Engineer: How does a small helical binder hold on to a surface where positively charged arginines surround alanines, glycines and exposed backbone? That is the problem at this site on the regulatory protein RecX from Microbacterium.

The target sequence is MVAFRPSDGEKLAPVTSLDAHRGERRAPEAESEDAPPALPDLEAAAVRALSRRNLTEREVAKLVREKGGDARQAEAVLERLRELGYVDDSRVAEELVHRLADGRGKSRAVVAREMAARGVPSDIGDAALDGISDEHERTVAVELALKRGAQLSSADDQAFTRRLTGYLARRGYAGDIVREAVAAAAAERRSSVRFR

The starting minibinder, 89 residues long, is SSEEEDLAEDKQYLKNLLEEAKGYIDQLQAEFDKRNLSEESRKEFEGIKARYEAIRKEAEAGGDAAALAIRMWDLLKRILKLMKDVAKQ

Backbone model:
Amino acid sequence: MVAFRPSDGEKLAPVTSLDAHRGERRAPEAESEDAPPALPDLEAAAVRALSRRNLTEREVAKLVREKGGDARQAEAVLERLRELGYVDDSRVAEELVHRLADGRGKSRAVVAREMAARGVPSDIGDAALDGISDEHERTVAVELALKRGAQLSSADDQAFTRRLTGYLARRGYAGDIVREAVAAAAAERRSSVRFR
Amino acid sequence: SSEEEDLAEDKQYLKNLLEEAKGYIDQLQAEFDKRNLSEESRKEFEGIKARYEAIRKEAEAGGDAAALAIRMWDLLKRILKLMKDVAKQ
């Protein structure tokens, strides 16, 4: 649920003149920099960020700290957001698998690295990655290579190999898988030409 | 995409991998400078640094960015494994 929250400019004391019109509140508020943020304001900021995308608990804690909260306040915010179901590291992990592996053809290793960078705990990340076996990963890489290779029909053999190698490398596939997939696409390309 | 676009994407990807690896190498260097870590880890770290420099120099000399990116990606996995091993010590 997204709640209305005052803009960042809602620091009340000392208040400089508000005749400055309507943009957001201006003038906050050197004194507000000294005052600790209220817990509801920290929670509202976290809820607002979560309305834009799923965040891990570590990312929410980082947000609270960036807003001036301390560790106790970060934990209080997290406890509340867990109760409401607004933060869930497993949901982030599954979203990353869906978006990166299923949607963009990225390797298991790339997805795992992104999970770690986002603060997904390793046990949760490993569970989400359990559906991407080594055999599945090789199959996907070969399928990607065949599909991309068909788009490179005008390339000579050297350019075909280099461009397909780079395409798979940028998706994070290991060198042995890349070589296997490129070889499969090269074989398919030779077979296709023979029928003509 | 054109061959020029693919080449540019490969070069940018390699650059990003080199920058990421450099960051981790700098972190590892700081750990080795201030902690008494295992000789096995020190030997692995020296091997990592040598391979990193080789890849970087080949990239500067105009080497095949796609092939170099695969080598750099494989090296990055070794770097991350060493970082875990160091953290356990």
């Amino acid at each position: 649920m997204v709640a209305f929250r005052p803009s960042d400019g809602e620091k009340l004391a000392p208040v400089t003149s508000l005749d400055a019109h309507r943009g957001e509140r201006r003038a906050p508020e050197a004194e507000s920099e000294d005052a600790p943020p209220a817990l509801p304001d920290l929670e509202a900021a976290a809820v607002r960020a979560l309305s834009r995308r799923n965040l891990t608990e570590r990312e929410v804690a980082k947000l609270v700290r960036e807003k001036g909260g301390d560790a106790r306040q970060a934990e209080a915010v997290l406890e509340r957001l867990r109760e409401l179901g607004y933060v869930d590291d497993s949901r982030v992990a599954e979203e990353l698998v869906h978006r990166l592996a299923d949607g963009r053809g990225k390797s298991r290793a790339v997805v795992a690295r992104e999970m770690a960078a986002r603060g997904v705990p390793s046990d949760i990340g490993d569970a989400a990655l359990d559906g991407i076996s080594d055999e599945h990963e090789r199959t996907v890489a070969v399928e990607l290579a065949l599909k991309r290779g068909a788009q490179l029909s005008s390339a000579d053999d050297q350019a075909f190999t280099r461009r397909l190698t780079g395409y798979l490398a940028r998706r994070g596939y290991a060198g042995d898988i890349v070589r296997e997939a490129v070889a499969a696409a090269a074989a398919e390309r030779r077979s296709s030409v023979r029928f003509r | 995409s054109s061959e020029e676009e693919d080449l540019a994407e490969d070069k940018q990807y390699l650059k990003n991998l080199l920058e990421e690896a450099k960051g981790y190498i700098d972190q590892l260097q700081a750990e080795f400078d201030k902690r008494n870590l295992s000789e096995e880890s020190r030997k692995e770290f020296e091997g990592i640094k040598a391979r990193y420099e080789a890849i970087r120099k080949e990239a500067e000399a105009g080497g095949d960015a796609a092939a170099l990116a695969i080598r750099m990606w494989d090296l990055l996995k070794r770097i991350l494994k060493l970082m875990k091993d160091v953290a356990k010590q």

Analyst: The structures here are computed rather than measured, so every effect on binding is a prediction too. At the start, the binder's helix 1 sets E3, D6, E9, D10 and E20 against target arginines. Its helix 3 lays A66, I70 and W73 across a less charged patch that includes the target's T165, A169, G172 and V178.

Engineer: Can you tell me whether W73Y improves or worsens binding?

Analyst: Neither; it looks neutral in the prediction. The tryptophan rests against the target's A109, V110 and R113 and hydrogen-bonds to the backbone of G172, whereas tyrosine only grazes that area. The large indole ring therefore seems dispensable. The starting design remains the running best.

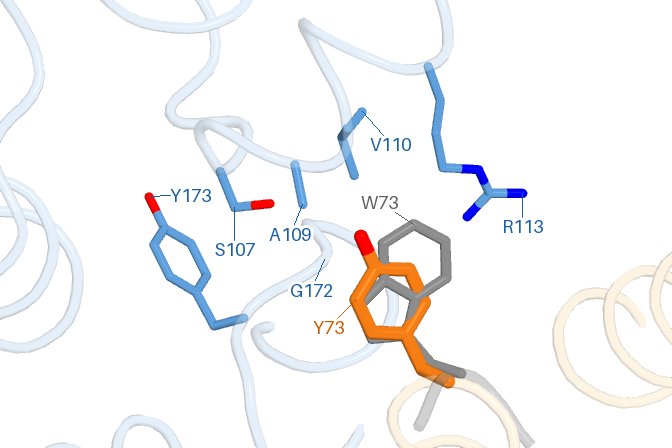
W73Y near target A109, R113 and G172, with the old side chain gray, the new one orange and target residues blue. Dashes in these pictures mark polar contacts in a single prediction; a bond that most other predictions lack is treated as absent in the text.

Engineer: Is D10Y an improvement or a regression over the running best?

Analyst: A large predicted regression. D10 lies against the target's G166 and forms a salt bridge with R170. With tyrosine there, the binder cannot be placed reliably. Lost charge or added bulk could be responsible, and the aspartate stays.

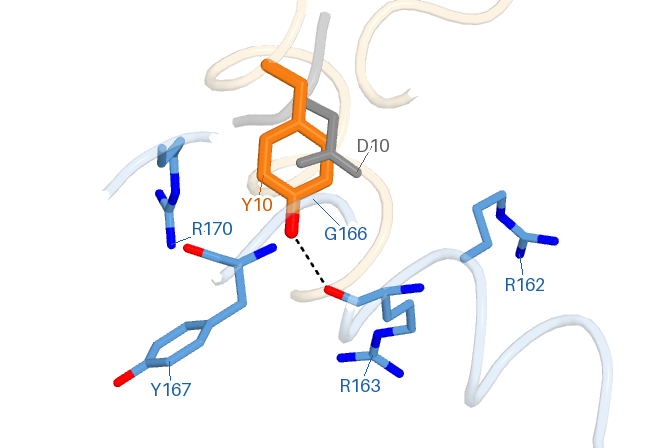
D10Y with target G166, Y167 and R170.

Engineer: Verdict on S2R, Y13L and I70L together?

Analyst: Neutral as modelled, so none is kept. L13 still meets the target's A169 and R170 but lacks the tyrosine's hydrogen bond, while L70 trades target A169 for G175. The new R2 sits near the like-charged target R148, and binder S1 loses its hydrogen bonds. Gains elsewhere, including a salt bridge from binder D6 to target R170, may compensate.

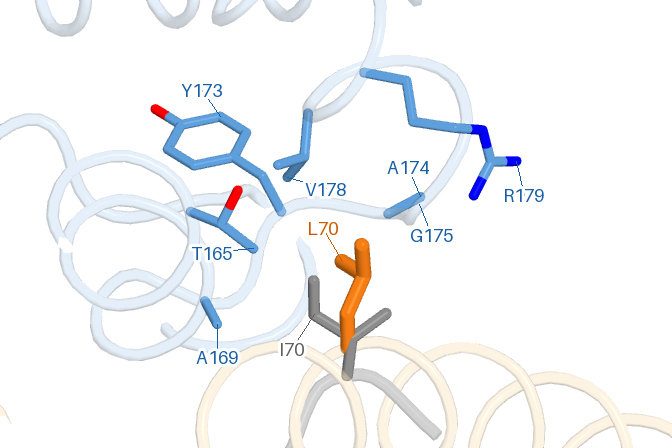
I70L with target A169, G175 and V178.

Engineer: Does E20W improve or worsen binding?

Analyst: Neither, by the prediction. This helix 1 position exchanges a salt bridge with the target's R113 for packing against the same residue. Arginine can partner either a carboxylate or an aromatic ring, so the trade may be even. E20 stays.

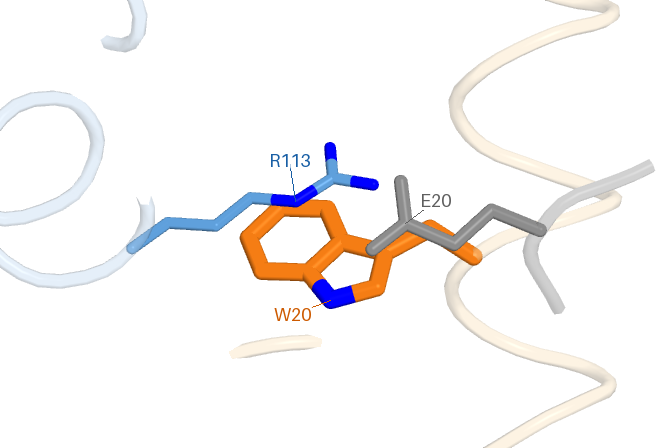
E20W beside target R113.

Engineer: Is L17I an improvement or a regression?

Analyst: Neither; it is expected to perform on par. L17, in helix 1, has no lasting contact with the target, and isoleucine only brushes the target's L12. The running best is unchanged.

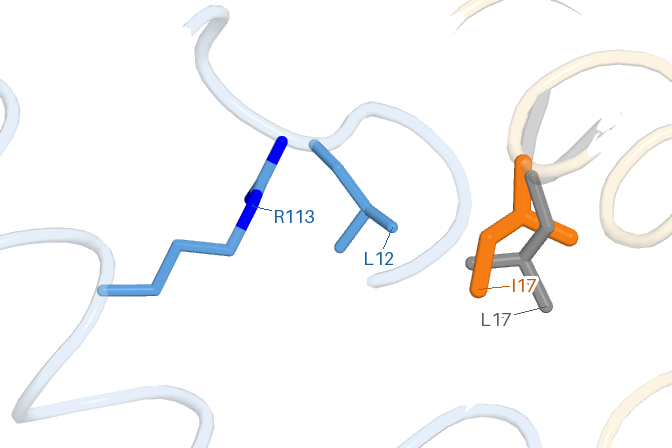
L17I with target L12 and R113.

Engineer: Verdict on E20D with W73Q?

Analyst: Predicted neutral, and neither carries forward. The shorter D20 loses the salt bridge to target R113. Q73 gives up much of the ring's packing but stays against target G172 and hydrogen-bonds to the backbone of A169. An amide may suit that exposed backbone, though this step doesn't separate the mutations.

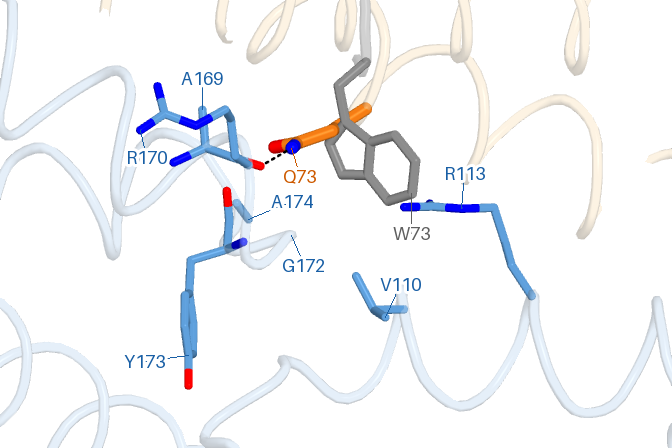
W73Q with target R113, A169 and G172.

Engineer: Can you tell me whether Y13N improves or worsens binding?

Analyst: It improves predicted binding, and this variant becomes the running best. In helix 1, N13 keeps contact with the target's R170 but loses the tyrosine's hydrogen bond to the A169 backbone. Binder W73 now bonds to that backbone, D6 gains a salt bridge to target R170, and I70 reaches target A174. The smaller side chain may let its neighbours settle more favorably.

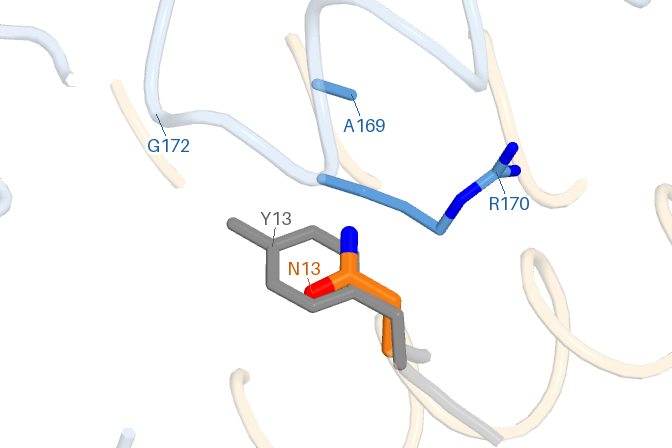
Y13N with target A169, R170 and G172.

Engineer: With N13 in place, is L7D an improvement or a regression?

Analyst: Neither; it is computed to be on par and is not kept. L7 makes no steady contact from helix 1, while aspartate forms a salt bridge with the target's R162. An extra ion pair may do little more than repay the cost of shedding water.

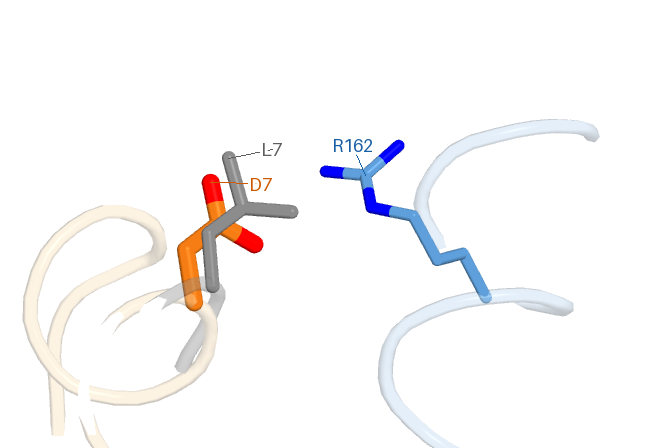
L7D beside target R162.

Engineer: Verdict on S1Q?

Analyst: Neutral in the model, so serine stays. Either residue at the binder's N-terminus makes a backbone hydrogen bond with the target's R163, which is probably why the swap matters little.

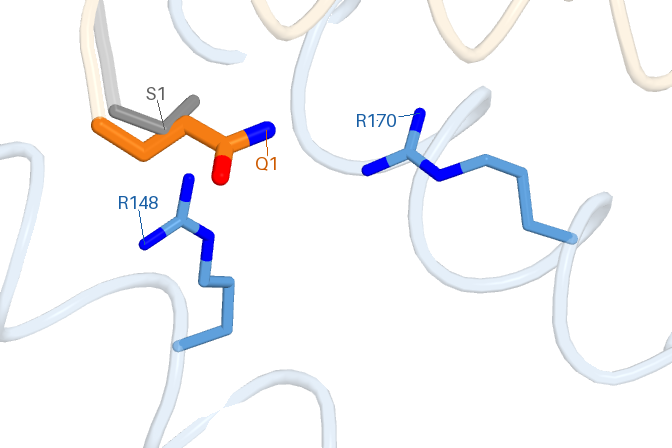
S1Q with target R148 and R170.

Engineer: Does M83A help or hurt binding?

Analyst: Neither, as predicted. At this helix 3 position, neither methionine nor alanine engages the target consistently, so there seems to be little at stake. M83 is retained.

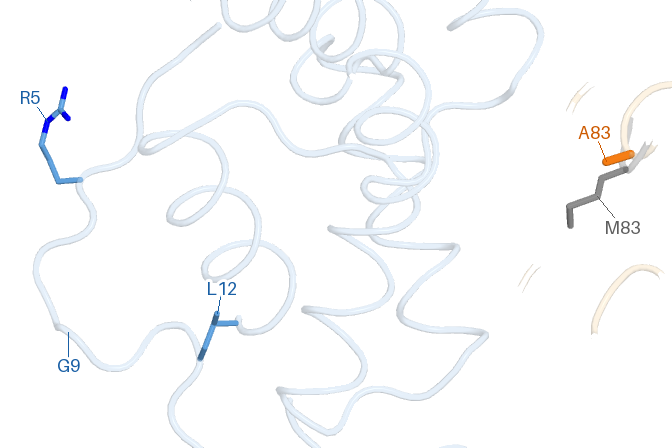
M83A with target R5, G9 and L12.

Engineer: Is E9W an advance or a setback against the running best?

Analyst: Neither; its predicted binding is comparable, and E9 stays. Glutamate both lies along the target's R170 and pairs with its charge, while tryptophan keeps only the packing. The broad ring may make up for the salt bridge, or that bridge may be worth little.

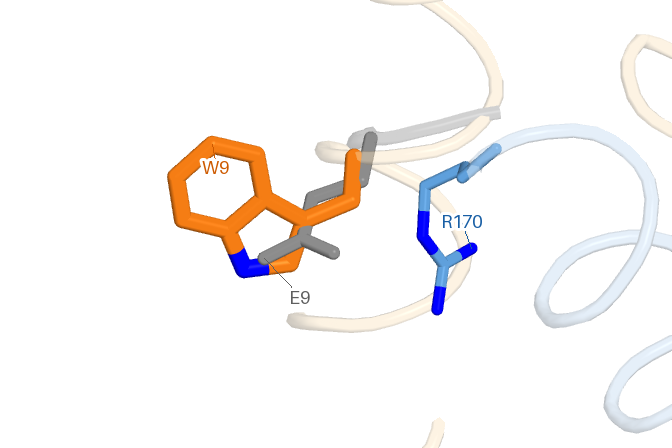
E9W beside target R170.

Engineer: Verdict on S2N, E9D and A87G?

Analyst: Computed to be neutral, so all are left behind. Position 2 skims the target's R163 before and after, and position 87 has no steady contact either way. D9 touches target R170 without the salt bridge, which supports the idea that this particular bridge is optional.

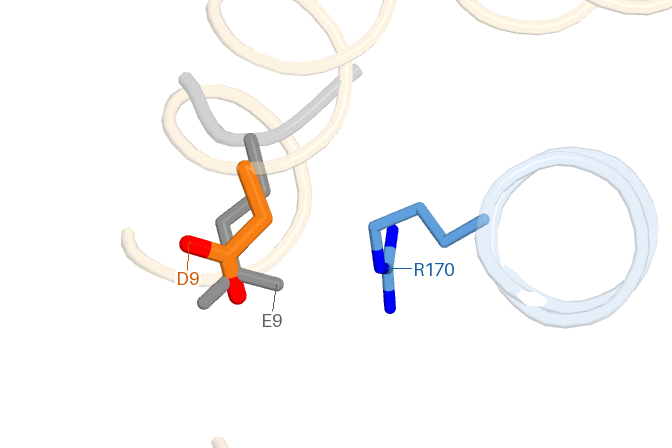
E9D beside target R170.

Engineer: Do N13F and E20V together improve or worsen binding?

Analyst: They worsen it in the prediction and are dropped. F13 adds contact with the target's A169, but V20 loses the glutamate's salt bridge to target R113 and its contact with target R5. The binder shifts, and its I70 leaves target A174. Restoring a ring at 13 may undo the benefit of asparagine, though either mutation could be to blame.

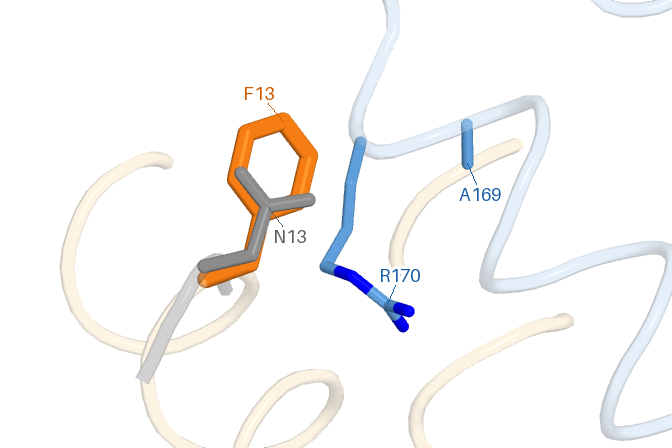
N13F with target A169 and R170.

Engineer: Is the variant with D10L, W73D and K84Y an improvement or a regression?

Analyst: A severe predicted regression, so the running best stands. The mutations remove the charges pairing D10 with target R170 and K84 with target D126, as well as the W73 ring. No trustworthy binding arrangement emerges, so there are no new contacts to interpret. The resemblance to D10Y makes position 10 a suspect, without proving it.

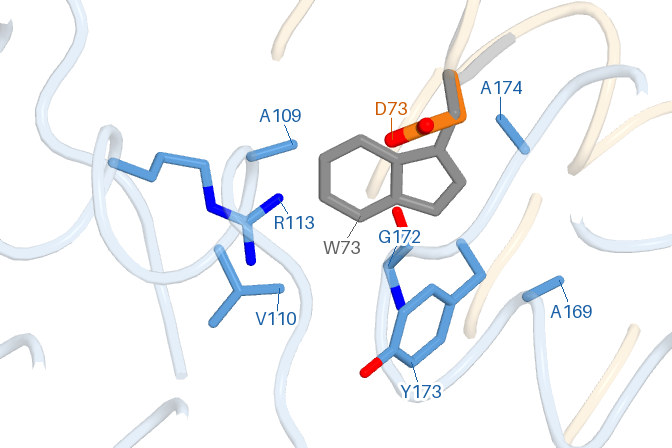
W73D, with the variant laid onto the earlier design's pose, near target A109, R113, A169 and G172.

Engineer: Verdict on D6S, E20Y and A69L?

Analyst: Strongly detrimental as modelled, and none is kept. D6 bridges the target's R148, R163 and R170, whereas serine hardly reaches R170. Y20 leans on target R113 and L69 presses against target A169, but the binder shifts and loses contacts made by its S1, E3 and N13. Removing the acid from an arginine cluster is a plausible cause, although added bulk at 69 could also move the binder.

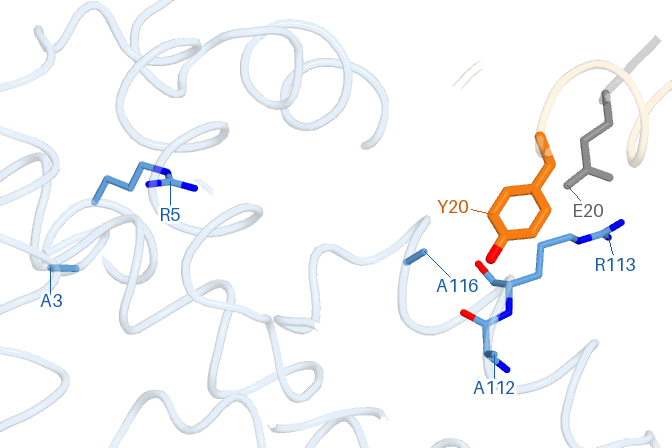
E20Y with target R5, R113 and A116.

Engineer: Can you tell me whether I70V with L80F improves or worsens binding?

Analyst: The pair improves predicted binding and joins N13 in the running best. Both lie in helix 3. V70 keeps the target's A174 and V178 while releasing T165 and A169. F80 reaches target R113, where leucine had no steady contact, and binder D74 gains a hydrogen bond to the backbone of target G175. The ring against arginine may help, as may a closer fit around valine, but the credit can't be divided.

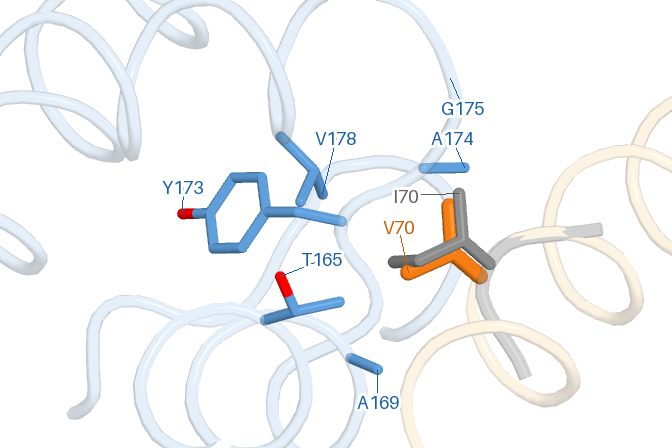
I70V with target T165, A169, A174 and V178.

Engineer: Is A66L with F80Y an improvement or a regression over that design?

Analyst: A large regression in the model, so A66 and F80 stay. The binder sits in a different place: position 66 leaves the target's T165 for R48 and S51, and position 80 leaves target R113 for E95 and H98. Leucine may be too large to fit against T165, or the added hydroxyl may be poorly accommodated.

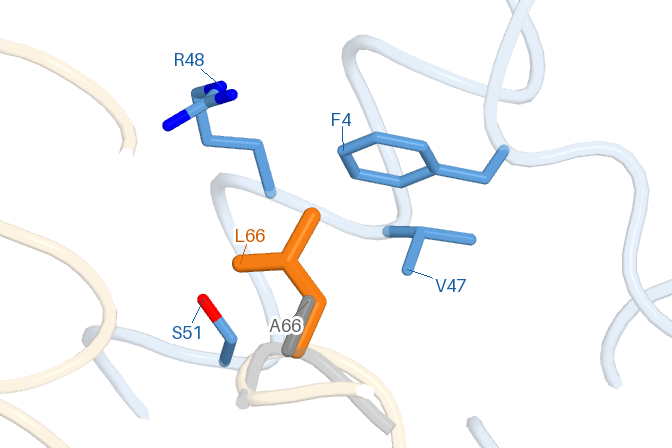
A66L, with the old binder laid onto the new pose, near target R48 and S51.

Engineer: Verdict on E9Y, W73N and D74E?

Analyst: Predicted to be beneficial, and all carry forward. Y9 lies against the target's R170 without the old salt bridge. N73 gives up the tryptophan's contacts with target A109, V110 and R113, but keeps the hydrogen bond to the A169 backbone and adds one to that of Y173. E74 trades the bond to target G175 for contact with A174. Binder Y24 and L76 now meet target R113, and binder S1 bonds to target R148. A compact amide may let helix 3 sit closer, but no variant isolates it.

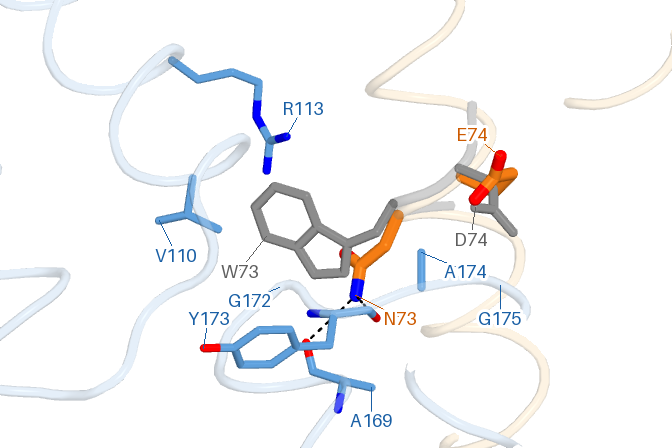
W73N and D74E with target A169, G172, Y173, A174 and G175.

Engineer: Which design ranks highest overall?

Analyst: That one, carrying E9Y, Y13N, I70V, W73N, D74E and L80F. It is predicted to bind far better than the start, and its interface is modelled with confidence.

Its sequence is SSEEEDLAYDKQNLKNLLEEAKGYIDQLQAEFDKRNLSEESRKEFEGIKARYEAIRKEAEAGGDAAALAVRMNELLKRIFKLMKDVAKQ

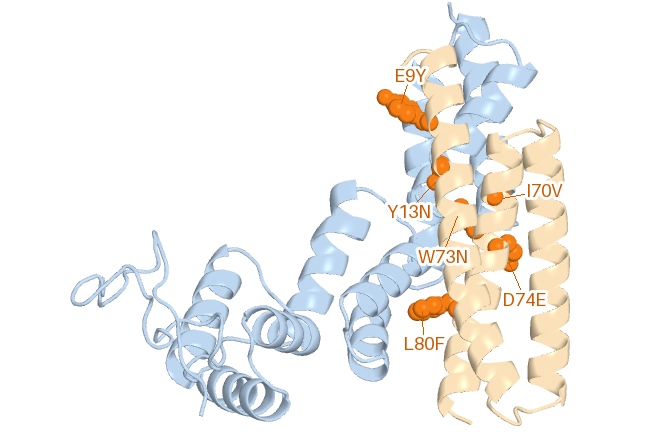
The whole final complex, with the target pale blue, the binder pale orange and side chains that differ from the start as orange spheres.

Engineer: So what does this target want from a binder?

Analyst: The predictions favor acids on helix 1 facing the arginines, above all D6 among the target's R148, R163 and R170, and D10 against R170. Every variant that replaces either fares far worse, though only D10 is changed alone. Further salt bridges join binder E3 to target R162, E20 to R113, and K84 to D126. Position 13 does best with a small polar asparagine, while 9 and 20 each tolerate an acid or an aromatic ring.

On helix 3, they favor compact side chains where the target offers small residues and backbone: alanine at 66 against target T165, valine at 70 against A174 and V178, and asparagine at 73 bonding to the backbone of A169 and Y173. Larger groups, the binder's Y24, L76 and F80, gather around target R113. These preferences come from combined mutations, so they are best read as a set.

The predictions argue against removing the acids at 6 and 10. More tentatively, they disfavor enlarging the alanines at 66 and 69, or combining a ring at 13 with a residue at 20 that cannot reach the target's R113.